Mutations in a minibinder designed against a Cu-Zn superoxide dismutase

The target was superoxide dismutase [Cu-Zn] from Maricaulis.

Target sequence: MLARTLLAFALTALAPAAMAQTPDASSENAPATVRVPISGHNGEALSGLAVFTEGPQGVLIRLRVNDLPVQARGQWHAVHLHETADCSGRGFTASGSHINPDSVAHGLLNPMGPAPADLPNIWADAAGNIHAELYATGITVTDAPGRVSLLDSDGSAIVIHAGPDDHHSQPIGGAGTRIACGAITAE

Starting binder sequence: RRRRRRREFLERLSDQELEEFLEFEDFFSRFFRRLAANPDGLGSPSFRSFKKQLREFAAFLSDFLDRR

Co-folded model of the target and the binder:
């Protein structure tokens, strides 16, 4: 009886001390995060930020874009991940193709896909602003096994397209040209 | 001669058509590179994806040619 009472008391006493000695969860247990500035073509006011946050089953992408061109407002836009952290070149062509190392079909609604780069559409409001959260299960911003690293080798790019993704057509869901780009590199 | 023919073809594409063509080209280049590296290694899902890409590319070319 005395040993059981002492053990229960010791466990109770250790619990408060352990909580008091636990580091601030916001500073030490914060998930890995990559912040990615987004720009439009040269001379455009378009600007934004994508924040990639590592989760246990994928990456949360919080996206804010402002000052979209007038012709891009009041409509859906495709968002995709491209293979190279380089937003240079006419039409952001230096960012390369969609991330698709296994050469699967494009599209979130395609039975032979999705590719790791495939994401839901985002909405641009009439004022030229986007606020969205997306979740990508095929990628990692760390070294999570079984997922494609966005920070490997040449890094990656996040690209916003002129039109929406229909989620099934090849090669890019009818998304059209690239209107915004952000280079994803290690911080 | 091959680079000249490709360049001439690409110059005829709209910006939207060019975007799609370059992604098709990249997909087929990767697929054939994988096939060449391991001729016996491509499974059923990869080949089904190739068939769908090929059908969509044929439709892309047909639409492009019909506008001419």

All structures and binding effects described here were predicted by computation, and none was measured.

1. Binding to the target after Asp15Ile + Gln53Ser was predicted to be weaker than for the starting binder, which remained the working design. Binder Asp15, in helix 2, had formed a salt bridge with target Arg90, while Gln53, in helix 3, had hydrogen-bonded to and rested against target Gln170. The mutant could not be placed reliably on the target, so its contacts were unknown, and the loss could not be assigned to either mutation.

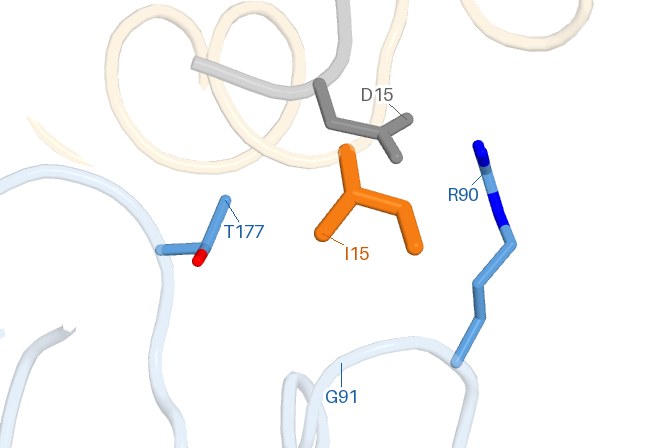
Binder Asp15Ile beside target Arg90, Gly91 and Thr177, with the old side chain in gray, the new one in orange and target residues in blue. The close-ups each come from a single predicted structure, whose polar contacts are dashed; the discussion ignores those that don't recur across predictions.

2. The modelled interface after Arg34Trp was plausibly less stable, and the mutation was dropped. In helix 2 of the binder, Arg34 had lain against target Asp102 and hydrogen-bonded to its backbone. With tryptophan, no dependable binding arrangement emerged. A large, rigid ring may have fitted this target loop less readily than a flexible chain.

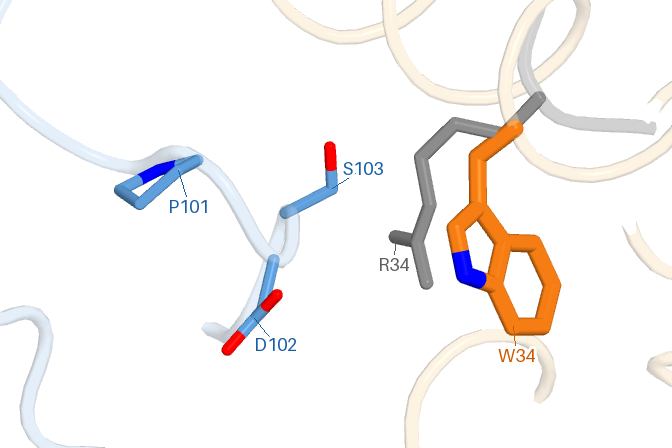
Binder Arg34Trp with target Pro101, Asp102 and Ser103.

3. For this binder, Arg48Gly + Gln53Asn was predicted to help binding greatly, and both helix 3 mutations entered the working design. Arg48 had leaned on target Met112, which glycine only grazed. The shorter amide of Asn53 preserved both the hydrogen bond and the packing with target Gln170, and binder Arg30 gained contact with target Pro101. Smaller side chains may have let the helix settle more comfortably, but the contacts did not readily explain so large a gain, and neither mutation was tested alone.

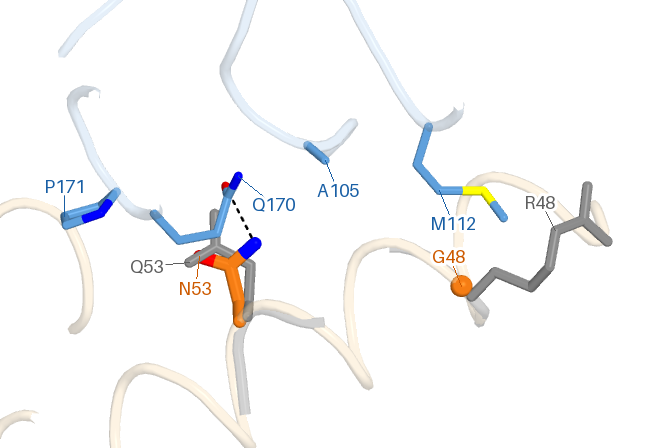
Binder Arg48Gly + Gln53Asn with target Ala105, Met112, Gln170 and Pro171.

4. Predicted binding after Ser49Trp was greatly reduced, so serine was retained. From helix 3, Ser49 had nestled against target Val104 and Ala105 and hydrogen-bonded to the backbone of Ala105 and Met112. Tryptophan touched target Ser103, Val104 and Met112 but made neither bond. Although binder Asp26 gained a hydrogen bond to target Ser97, binder Arg30 lost interactions with target Asn100 and Pro101, and binder Lys52 left target Asn110. The site appeared to suit a small hydroxyl group able to approach the backbone.

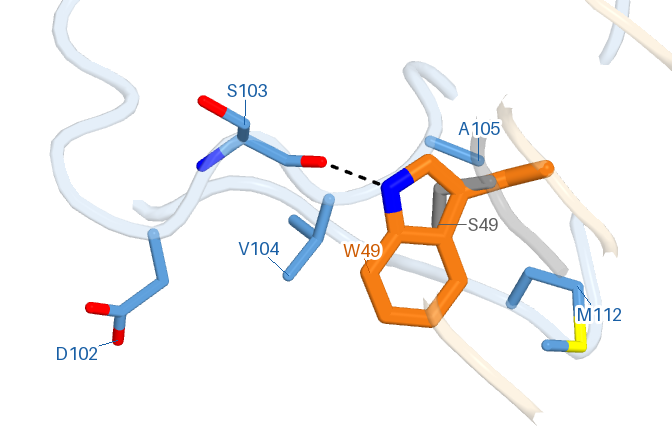
Binder Ser49Trp with target Ser103, Val104, Ala105 and Met112.

5. The interface after Gln16Leu + Ser49Phe was computed to be far less stable, and the pair was discarded. Leu16, in helix 2, sat more fully against target Gly176 and Thr177 than glutamine had. Binder Phe49 contacted target Ser103, Val104, Ala105 and Met112, but the serine's backbone hydrogen bonds again disappeared. The parallel with round 4 suggested that aromatic packing could not replace them, although a contribution from Gln16Leu was not excluded.

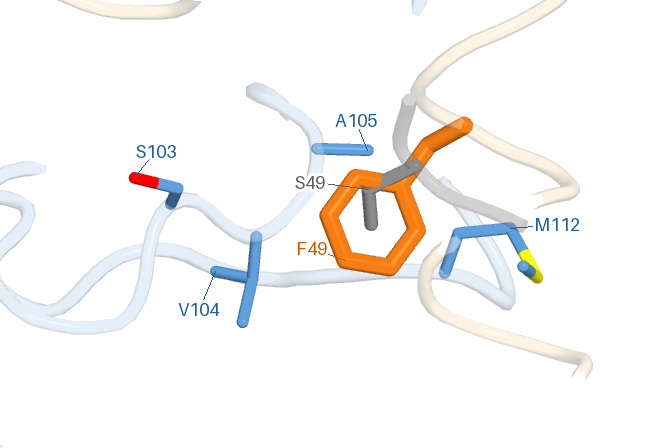
Binder Ser49Phe with target Ser103, Val104, Ala105 and Met112.

6. Lys52Gln was predicted to help this binder attach to the target and was carried forward. The helix 3 lysine had rested against target Asn110 and Gln170 without hydrogen-bonding to either. Glutamine stayed against Gln170 and formed hydrogen bonds to target Asn110 and the backbone of target His168. Its neutral amide, which can both donate and accept hydrogen bonds, probably matched these polar groups better than a charged amine did.

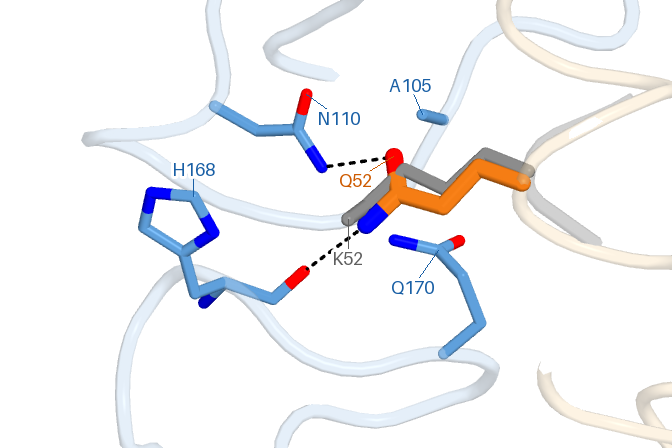
Binder Lys52Gln with target Asn110, His168 and Gln170.

7. Binding after Glu19Leu was tentatively predicted to be reduced, and the working design kept glutamate. In helix 2, Glu19 had packed against target Ile172 and Arg178 and formed a salt bridge with the latter. Leucine lay against target Thr177 and Arg178, giving up both the Ile172 contact and the charge pairing. Nonpolar contact alone seemed a poor substitute for an acidic group beside this arginine.

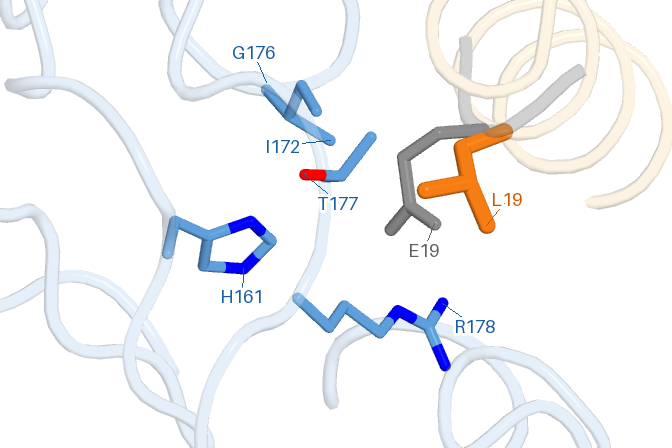
Binder Glu19Leu with target Ile172, Thr177 and Arg178.

8. The modelled interface after Asp15Pro + Glu20Asn was plausibly as stable as before, and the working design stayed unchanged. Binder Pro15 lacked the aspartate's salt bridge to target Arg90 and only brushed target Thr177. Further along helix 2, Asn20 kept the glutamate's contact with target Pro171 but not with Ile172. Neither lost interaction appeared essential, which made the Arg90 salt bridge alone an unlikely explanation for round 1.

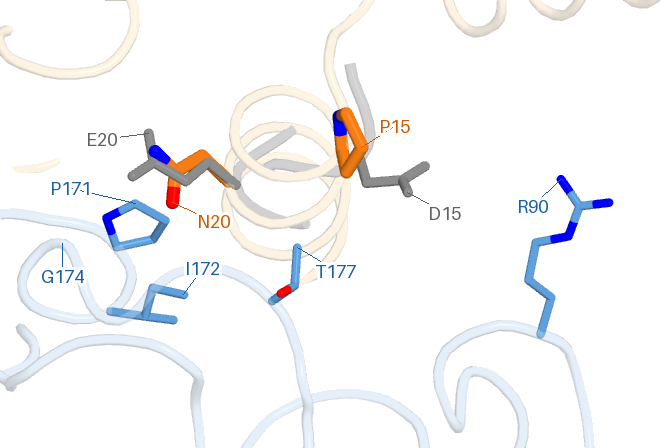
Binder Asp15Pro + Glu20Asn with target Arg90, Pro171, Ile172 and Thr177.

9. For this binder, Glu23Lys + Pro45Glu was predicted to hinder binding severely and was rejected. Glu23, in helix 2, had fitted among target Ser97, His98, Pro171 and Ile172, with a hydrogen bond to the His98 backbone and a salt bridge to target Arg178. Pro45, in helix 3, had scarcely reached target Met112. The mutant yielded no trustworthy placement. A positive charge near Arg178 was a plausible cause, though the effect of Pro45Glu could not be separated from it.

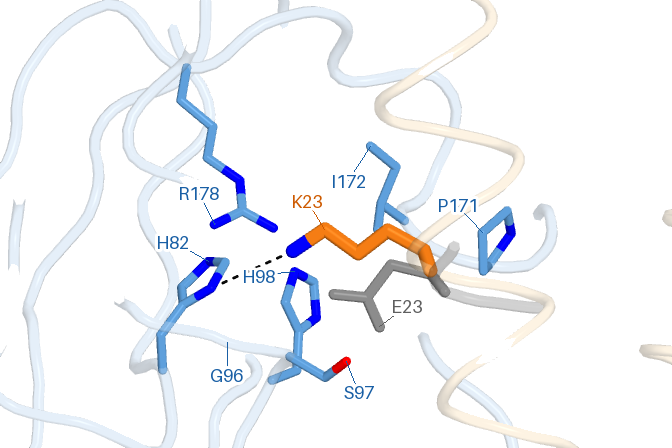
Binder Glu23Lys with target Ser97, His98, Pro171, Ile172 and Arg178.

10. Predicted binding after Arg34Ile + Pro45Arg was improved, and both mutations joined the working design. Binder Ile34 remained against target Asp102 without the former backbone hydrogen bond. Binder Arg45 reached well beyond the proline, lying along target Met112 and hydrogen-bonding to the backbone of Met112, Gly113 and Pro114. Binder Asp26 and Phe27 gained hydrogen bonds to target Ser97 and Ser103, respectively, while binder Glu23 lost its salt bridge to target Arg178. Arginine suits exposed backbone carbonyls, which offered a possible explanation, but the gain belonged to the pair.

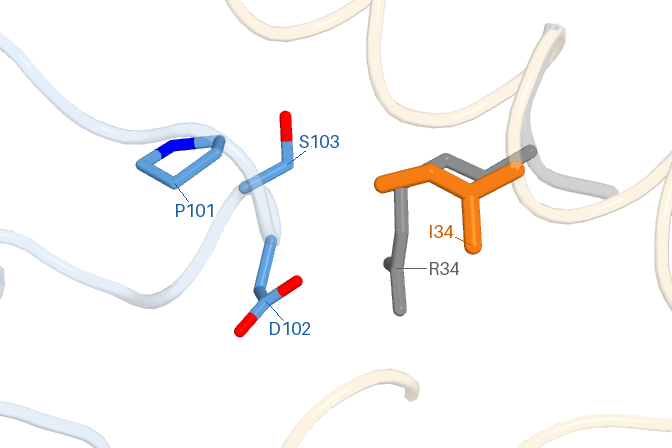
Binder Arg34Ile with target Pro101, Asp102 and Ser103.

11. The interface after Glu23Gln was expected to be about as stable as before, and the mutation was not adopted. Glutamine reproduced the glutamate's packing against target Ser97, His98, Pro171 and Ile172, along with its hydrogen bond to the His98 backbone. Binder Asp26 lost its hydrogen bond to target Ser97, and binder Arg30 its packing against target Asn100. With the salt bridge already absent from the working design, shape and hydrogen bonding seemed to matter more here than negative charge.

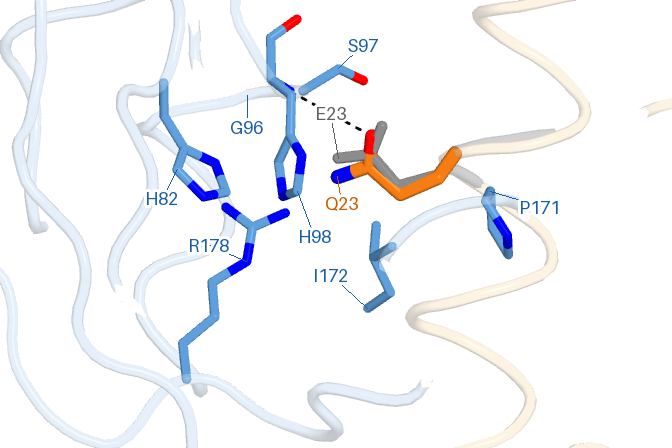
Binder Glu23Gln with target Ser97, His98, Pro171 and Ile172.

12. For this binder, Gln16Val + Glu23Gln was computed to be binding-neutral and was not retained. Binder Val16 exchanged the glutamine's packing against target Gly176 for a glancing contact with Thr177, and Gln23 behaved as in round 11. The salt bridge between binder Asp15 and target Arg90 also disappeared, again suggesting that this end of helix 2 contributed little.

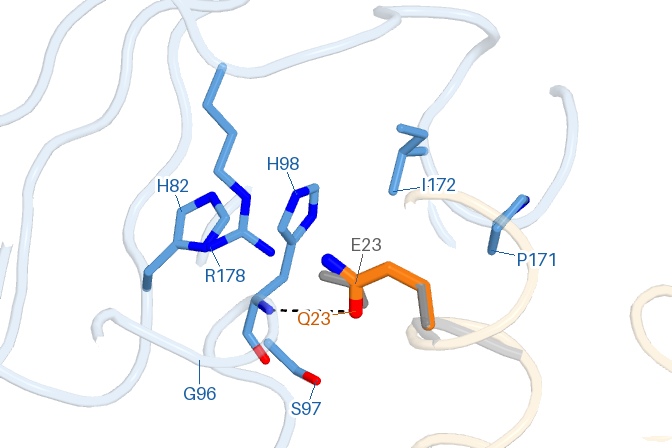
Binder Glu23Gln near target His82, Ser97, His98 and Arg178.

13. Binding after Ser44Arg + Gln52Leu was tentatively predicted to be unchanged, leaving the working design as it was. At position 44 in helix 3, arginine only skimmed target Met112, as serine had. Binder Leu52 stayed against target Gln170 but lost the hydrogen bonds to target Asn110 and His168, while binder Arg45 gained packing against target Gly113. Unless the two mutations offset each other, those bonds were dispensable, and the gain in round 6 may have owed something to removing the lysine's charge.

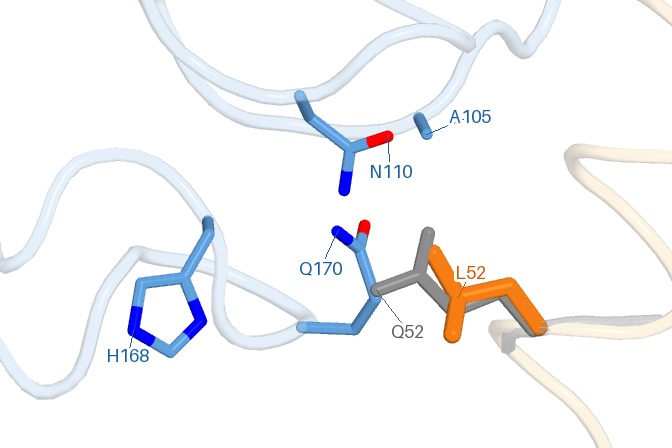
Binder Gln52Leu with target Asn110, His168 and Gln170.

14. The modelled interface after Ile34Tyr was plausibly less stable, so isoleucine stayed. Binder Ile34 had rested against target Asp102, whereas tyrosine found no consistent contact with the target. Together with the tryptophan of round 2, this suggested that the loop accommodated an arginine or a compact aliphatic group more easily than a bulky aromatic ring.

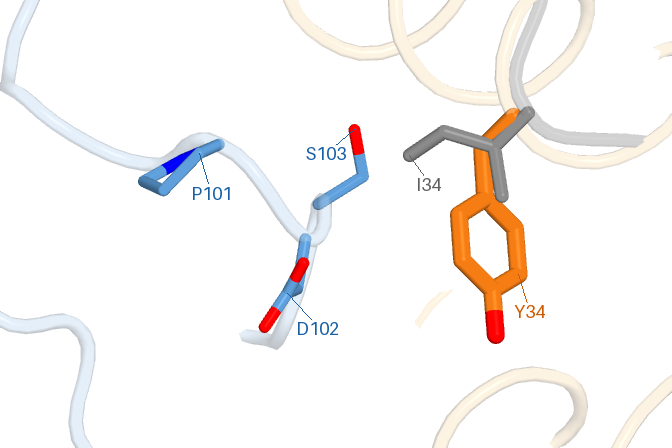
Binder Ile34Tyr with target Pro101, Asp102 and Ser103.

15. Glu23Gln + Glu56Gln was predicted neither to help nor to hinder this binder, and the pair was set aside. Binder Gln23 again preserved the glutamate's contacts. In helix 3, Gln56 likewise kept the packing against target Ser169 and Gln170 and the hydrogen bond to the Gln170 backbone. Nearby, binder Gln52 traded its bond to the target His168 backbone for one to Gln170. Neither mutated position appeared to need a charge when a similarly shaped amide was available.

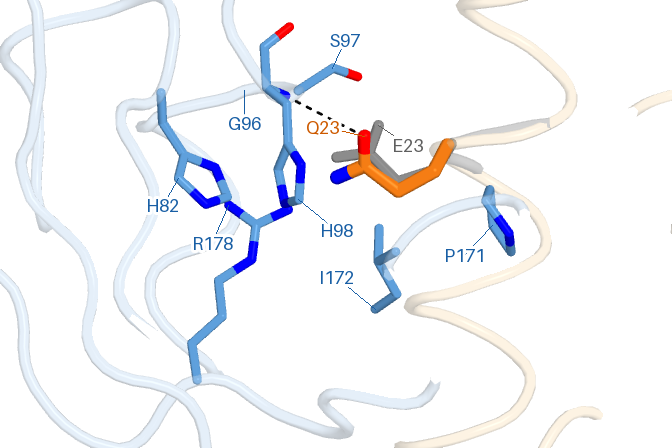
Binder Glu23Gln beside target Gly96, Ser97, His98 and Pro171.

16. Predicted binding after Asp15Pro + Glu23Gln was essentially unchanged, and neither mutation was kept. Binder Pro15 again replaced the salt bridge to target Arg90 with a faint contact to Thr177, while binder Gln23 maintained its packing and its bond to the target His98 backbone. The result agreed with rounds 8 and 11, indicating that both acidic groups could be removed together at little computed cost.

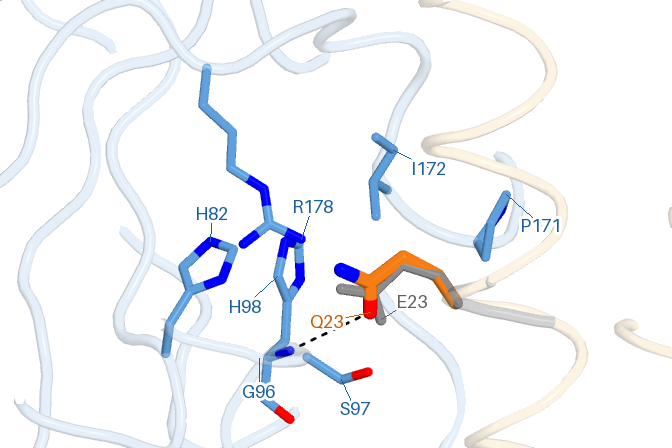
Binder Glu23Gln among target His98, Pro171, Ile172 and Arg178.

17. The interface after Glu19Pro + Glu20Arg was predicted to be far less stable, and the pair was rejected. Binder Pro19 lost the salt bridge and packing with target Arg178, retaining only marginal contact with it and Gly176. Binder Arg20 lay against target Pro171 and Ile172 as glutamate had. Binder Glu23 regained its salt bridge to Arg178, which evidently did not compensate. The lost Glu19 interaction, helix strain from proline and the added positive charge could each have contributed.

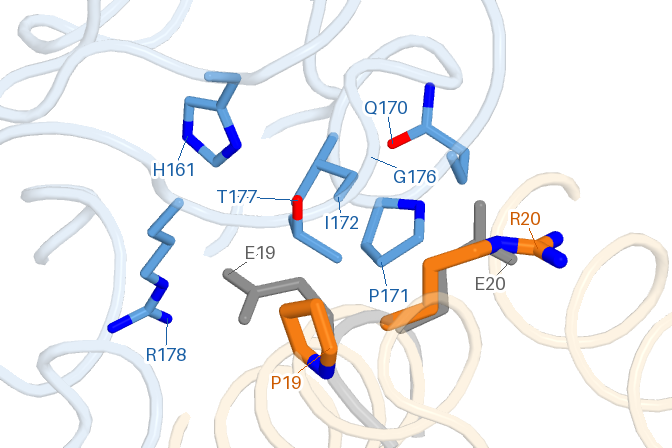
Binder Glu19Pro + Glu20Arg with target Pro171, Ile172, Gly176 and Arg178.

The best design overall was the one established in round 10. It carried Arg34Ile + Pro45Arg + Arg48Gly + Lys52Gln + Gln53Asn, had a confidently modelled interface and was predicted to bind far better than the starting binder.

Final binder sequence: RRRRRRREFLERLSDQELEEFLEFEDFFSRFFRILAANPDGLGSRSFGSFKQNLREFAAFLSDFLDRR

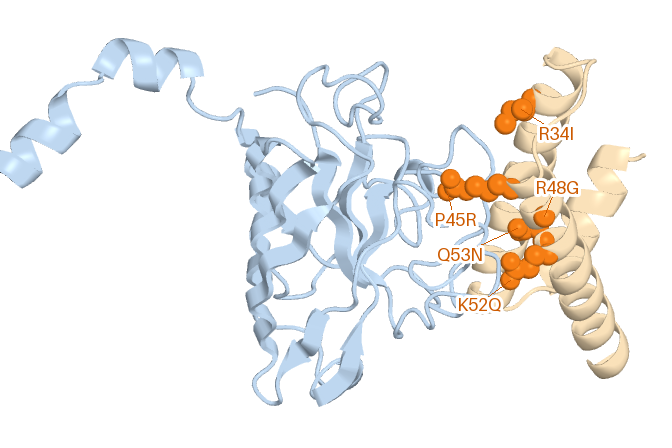
The final complex, with the target in pale blue, the binder in pale orange and the side chains that differ from the start as orange spheres.

Taken together, the predictions favored a binder that laid two helices across the target's loops and hydrogen-bonded to their backbone. On helix 2, they favored an acidic residue at position 19 facing target Arg178, and glutamate or glutamine at position 23, between target Ser97, His98, Pro171 and Ile172. Isoleucine served at position 34, against target Asp102. Binder Phe24, Phe27 and Arg30 also lined the interface but were never varied, while positions 15, 16 and 20 tolerated some substitutions.

On helix 3, the predictions favored a small hydrogen-bonding serine at position 49, facing the backbone of target Ala105 and Met112, and an uncharged residue at position 52. Either glutamate or glutamine served at position 56. Binder Arg45, reaching the target backbone from Met112 to Pro114, was favored together with Ile34, as was Gly48 together with Asn53. The changes to avoid were aromatic residues at binder positions 34 and 49 and loss of the acid at position 19. Lysine at position 23 and the combination Asp15Ile + Gln53Ser were also disfavored, although the evidence for both came only from paired mutations.